Interviewer: The target is a DUF1499 domain-containing protein from the Bacteroidota/Chlorobiota group.

Target sequence: MVPAAPPVPPCPDTPNCERTQRAFEASPNRLYQAAQAALADLNPVSCTTDPNDRSAQAVYRVALVFKDDVHIAVRPGKNGGSVLHIRSASRVGYSDLGVNERRVRRFFRALAHHF

Starting minibinder: NSPAEQRAEDREELDYLIRPLRVAQRNNVSISDEEIDEMRDFLVELYDANPPEELRAMLAQAKEALAEYLAAQ

Backbone model:
């Protein structure tokens, strides 16, 4: 038996990967639309969506010389609500000086503006 | 090389990443001296916060990403 894939990839045991989830009363479709807008507000160099999976991936440039990957996925929550899963991670290295943690906070701040 | 000598060589390679930015600046790409210095300081802090085995991969990514950025200017 193959376990169900997680909504976003797991983090390695390194501080340059931030992974969390948050529940919302909004429907999955409404949350997914807001999440895509929030990704765009943070000025990614690219963004790819998979609407059938209610997921998206974005790439962000840091200090001209690094790229970080963001994954989001929206899943059904309790009582018609939804859950936003997010992972923000550097591609290489160990420490990112807190960049990915701050990006996740900025994402949720932007997300709140789209409700 | 000893661990200390390898660390010094890796740090010098990170400093060398600034060179294409200086060339672009001389060729009228709008990048200030302060921006280059701030990026160099960030790279040095990042280098000091990471183990030596990660620095080669970080250098490779940085070179590629910088070349892409400059080609888009």
């Amino acid at each position: 038996m193959v376990p169900a894939a997680p909504p976003v990839p797991p983090c390695p045991d390194t501080p340059n990967c931030e992974r969390t989830q948050r529940a919302f009363e909004a429907s999955p479709n409404r949350l997914y639309q807001a999440a895509q807008a929030a990704l765009a507000d943070l000025n990614p160099v690219s963004c790819t969506t998979d609407p059938n999976d209610r997921s998206a991936q974005a790439v962000y440039r840091v200090a001209l010389v690094f790229k970080d990957d963001v994954h989001i996925a929206v899943r059904p929550g309790k009582n018609g609500g939804s859950v936003l899963h997010i992972r923000s991670a550097s591609r290489v290295g160990y420490s990112d000086l807190g960049v990915n943690e701050r990006r996740v906070r900025r994402f949720f701040r932007a997300l709140a503006h789209h409700f | 090389n000893s661990p200390a000598e390898q660390r010094a060589e890796d740090r010098e390679e990170l400093d060398y990443l600034i060179r294409p930015l200086r060339v672009a600046q001389r060729n009228n790409v709008s990048i200030s001296d302060e921006e280059i210095d701030e990026m160099r300081d960030f790279l040095v802090e990042l280098y000091d916060a990471n183990p030596p085995e990660e620095l080669r991969a970080m250098l490779a990514q940085a070179k590629e990403a910088l070349a892409e950025y400059l080609a888009a200017q």

All structures and outcomes here come from computation, not from experiment.

What does L46Y/Y69F do to the binder?

Designer: It is predicted to bind worse. The edits put an aromatic ring on helix 2 and remove a hydroxyl from helix 3. Neither design has a reliable placement on the target, so contacts cannot explain the drop. The starting sequence remains the template.

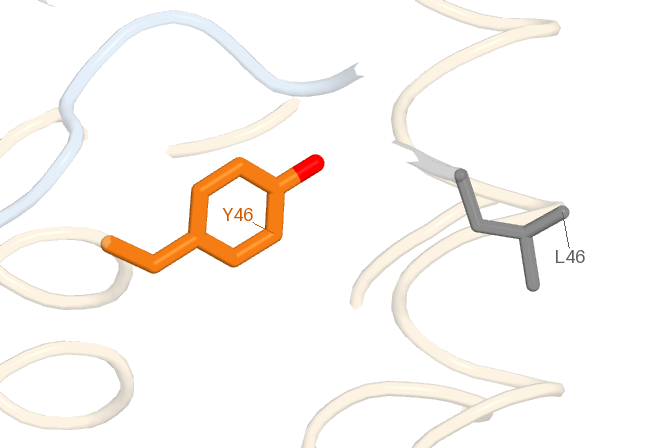
L46Y, with the old binder overlaid on the new pose: old side chain gray, new orange, and target residues, blue in other close-ups, too distant to draw. In every panel, a dashed line is a polar contact in that particular model; the discussion ignores those that don't recur across predictions.

Interviewer: What about M58W, on helix 3?

Designer: Predicted binding is about the same. With methionine or the bulkier tryptophan, the binder's position is uncertain, and the edit is dropped.

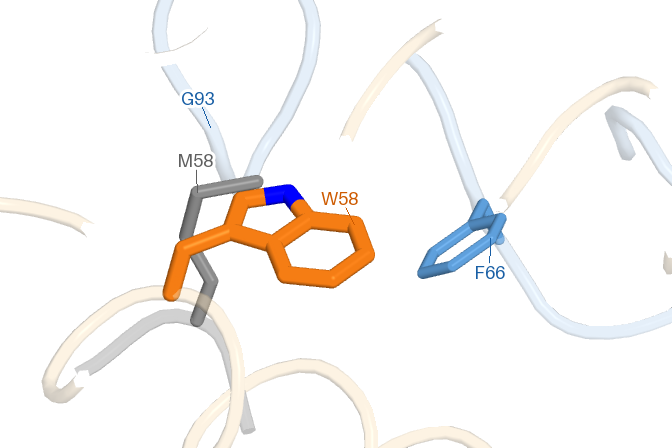
M58W near target F66 and G93, with the old binder overlaid on the new pose.

Interviewer: And E45F, on helix 2?

Designer: It makes no real difference to predicted binding. Trading a charge for a hydrophobic ring leaves the docking unresolved, so E45 stays.

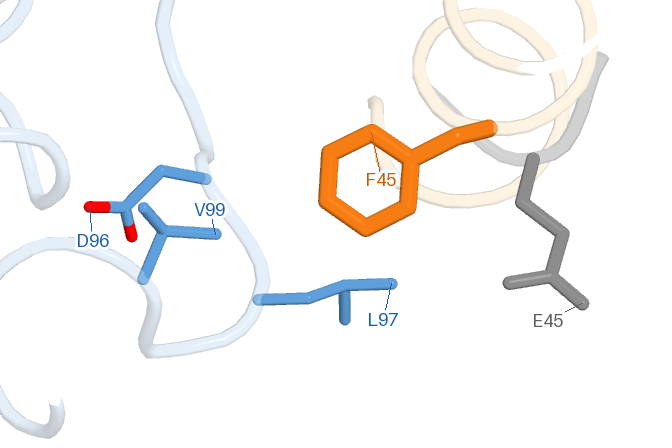
E45F with target D96, L97 and V99.

Interviewer: How does Q61E, on helix 3, fare?

Designer: This variant is predicted to bind better and becomes the template. A credible pose appears, with binder E61 against target F66 and V92. Glutamate is about the size of glutamine but charged, and these hydrophobic contacts do not explain why that helps.

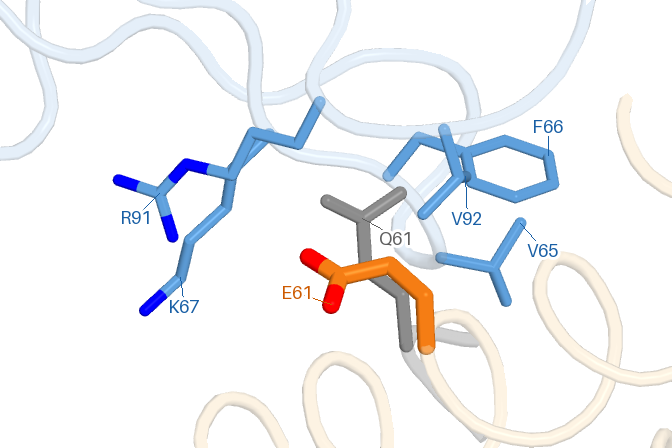
Q61E with target V65, F66, K67, R91 and V92.

Interviewer: What about A65I, one helical turn along?

Designer: It is predicted to bind better, and is kept. Binder A65 touches target V65 and makes a backbone hydrogen bond with target R61. Isoleucine gives up that bond but lies against target V65, F66 and K67, probably because its branched hydrocarbon covers more of this strand.

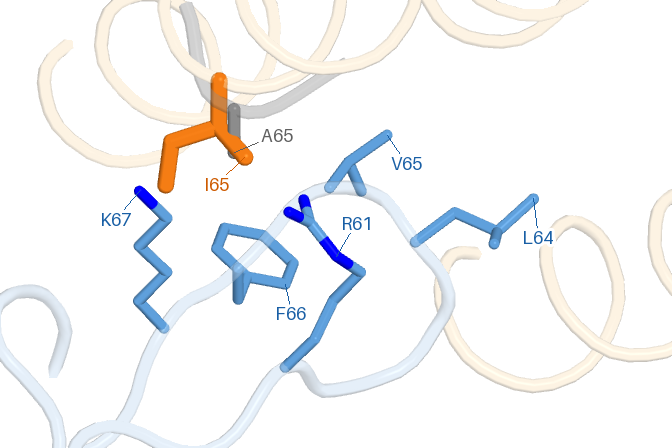
A65I with target R61, L64, V65, F66 and K67.

Interviewer: And L55K, earlier in that helix?

Designer: Predicted binding is far worse, so leucine stays. It has no consistent target contact, yet with lysine the pose becomes uncertain. Perhaps leucine supports the binder's own fold in a way a charged residue cannot.

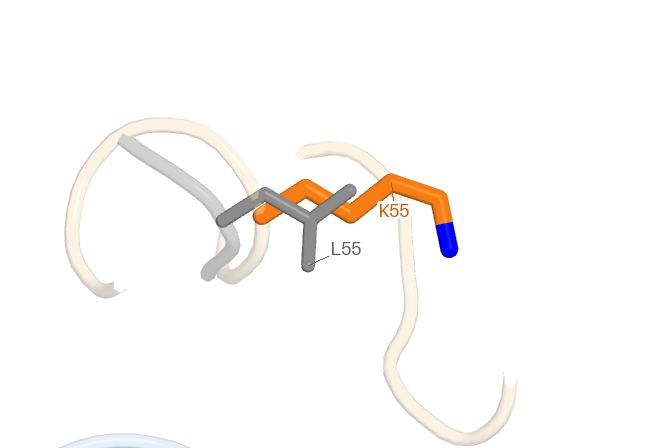
L55K, with no target residue near enough to draw.

Interviewer: What happens with N28G/M39A?

Designer: The pair is predicted to bind far better, and both edits join the template. Binder loop position 28 makes no lasting target contact either way. On helix 2, M39 rests on target A63 and L64, whereas alanine only grazes target A63 and V65. Binder F42 and E61 pick up contact with target F66, while binder L66 leaves target V65. Less bulk may let the helices settle around target F66, but neither edit can be credited alone.

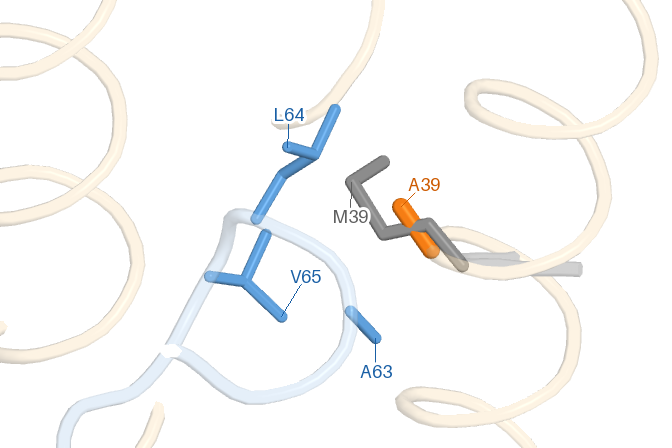
M39A with target A63, L64 and V65.

Interviewer: What does E13Y do on helix 1?

Designer: Predicted binding is essentially unchanged. Neither side chain steadily engages the target, and the template keeps glutamate.

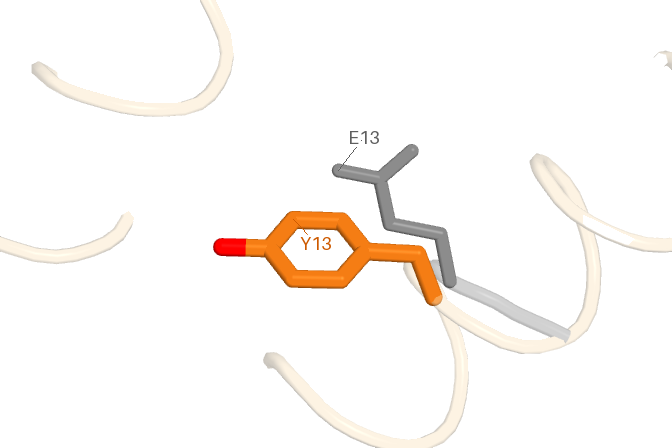
E13Y, with no target residue close enough to show.

Interviewer: How about P51W/I65Y?

Designer: That variant is predicted to bind far worse and is discarded. In the binder's loop, tryptophan meets target Y94 just as proline does. Tyrosine at 65 keeps target V65 and K67 and adds R61 and L64, but loses F66. Binder E45 and L66 gain target L97 and V65, respectively, and binder L46 loses target D96. The larger rings may shift the fit, though either edit could be responsible.

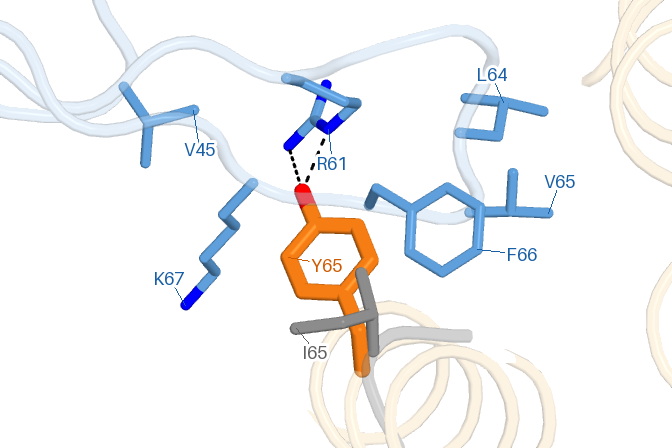
I65Y with target V45, R61, L64, V65, F66 and K67.

Interviewer: And D37R, on helix 2?

Designer: Binding is predicted to be far worse, so aspartate stays. It has no stable target partner, but with arginine the binder can no longer be placed reliably. Reversing the charge may disturb the electrostatics; the contacts offer no explanation.

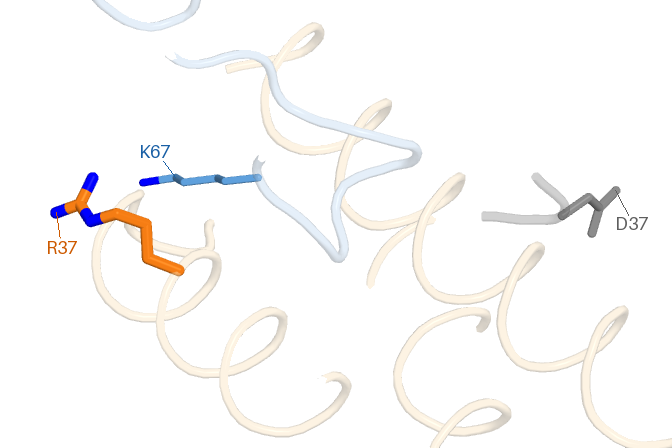
D37R and target K67, with the variant overlaid on the earlier design's pose.

Interviewer: What about D10Y, on helix 1?

Designer: It is predicted to bind better and is carried forward. Neither residue holds a contact with the target. Elsewhere, binder M58 gains target F66 and binder L46 loses target D96, so the benefit appears indirect.

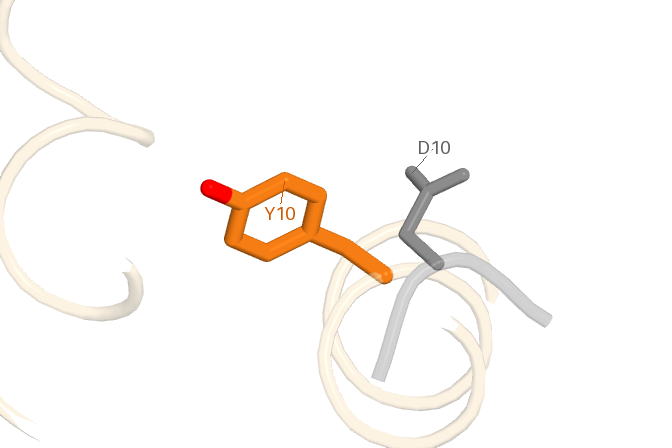
D10Y, with no target residue within drawing range.

Interviewer: What does E61R do?

Designer: Arginine is predicted to bind worse, and is not kept. Glutamate touches target F66 and V92, while arginine retains only V92, and binder P51 also loses target Y94. The longer, positive side chain may fit this spot less well.

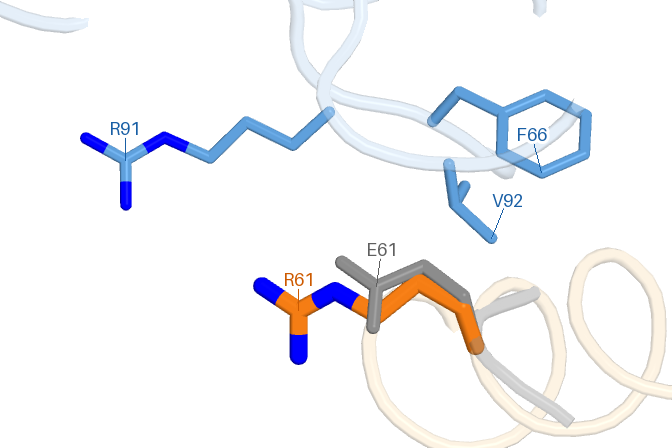
E61R with target F66, R91 and V92.

Interviewer: And E61V?

Designer: Predicted binding stays about level, and the template retains glutamate. Valine touches the same target F66 and V92, suggesting that, in this template, reaching both matters more than a negative charge.

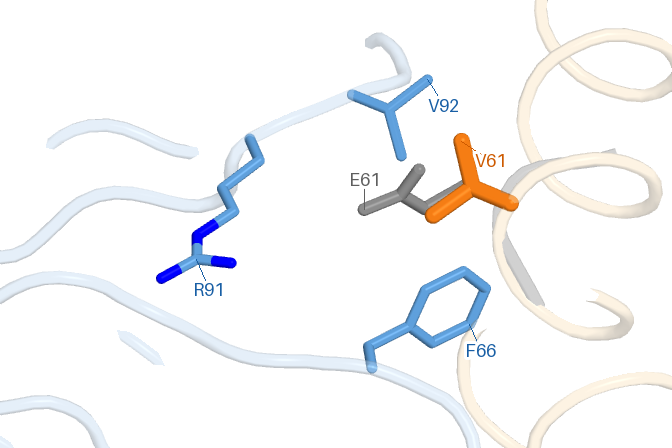
E61V with target F66, R91 and V92.

Interviewer: How does E35L/N50D fare?

Designer: It is predicted to bind far worse, and both edits are dropped. In the template, E35 on helix 2 just brushes target L64, while loop residue N50 hydrogen-bonds to the backbone of target Y94 and S95 and rests against S95. The variant has no dependable pose. Aspartate lacks asparagine's hydrogen-bond donor, a plausible cause, although E35L may contribute.

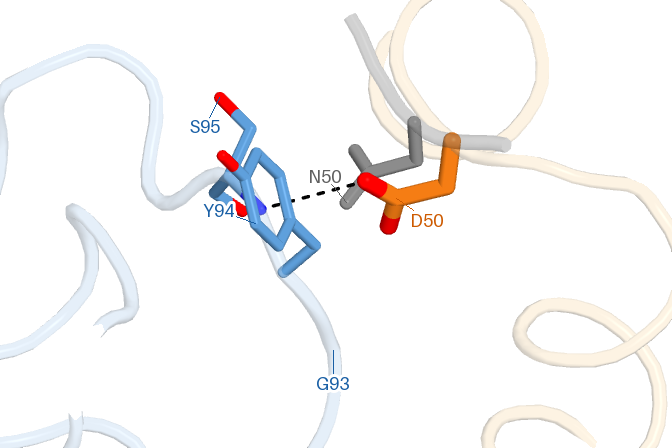
N50D with target G93, Y94 and S95.

Interviewer: What about N50S alone?

Designer: This one is predicted to bind worse, so asparagine stays. Serine loses the backbone hydrogen bonds and only skims target S95, probably because it is too short. Binder M58 also loses target V92, while binder E45 gains target L97.

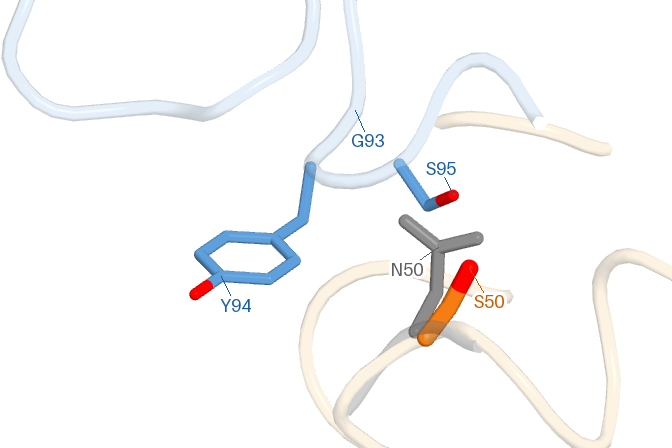
N50S with target G93, Y94 and S95.

Interviewer: And A62M, on helix 3?

Designer: The variant is predicted to bind far worse, and alanine stays. Both residues touch target V65 and F66, but other contacts rearrange: binder A39, L46 and L66 gain target A63, D96 and V65, respectively, while binder E38 loses target A63. Methionine may crowd a snug site, so added contacts need not mean a better fit.

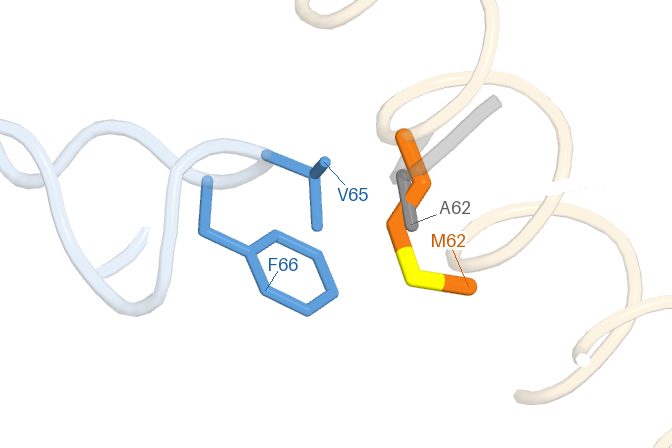
A62M with target V65 and F66.

Interviewer: Which design comes out best overall?

Designer: The one carrying D10Y/N28G/M39A/Q61E/A65I. It is predicted to bind far better than the start, with a confidently modelled interface.

Its sequence: NSPAEQRAEYREELDYLIRPLRVAQRNGVSISDEEIDEARDFLVELYDANPPEELRAMLAEAKEILAEYLAAQ

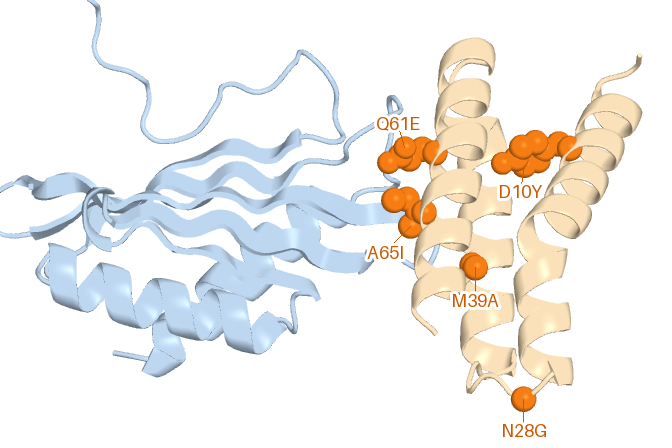
The final complex, with the target pale blue, the binder pale orange and side chains that differ from the start as orange spheres.

Interviewer: So what does this target want from a binder?

Designer: The predictions favor hydrophobic cover around target F66, supplied by binder F42, L43, L46, M58, A62 and I65. They favor a small residue at 62, a branched hydrophobic one at 65, and glutamate or valine at 61 to reach target F66 and V92. Alanine at 39 is favored together with glycine at 28.

At the target's G93 to S95 loop, they favor binder N50 for backbone hydrogen bonds, with binder P51 and E54 lying against target Y94. Binder E68 forms a salt bridge with target K67, binder L21 and Y69 meet target L64, and binder E38 meets target A63, though no variant isolates these roles.

The predictions argue against methionine at binder position 62, serine at 50, positive side chains at 37, 55 or 61, and the pairs P51W/I65Y and E35L/N50D. They also call for care at positions without steady target contacts, where an edit can move predicted binding either way.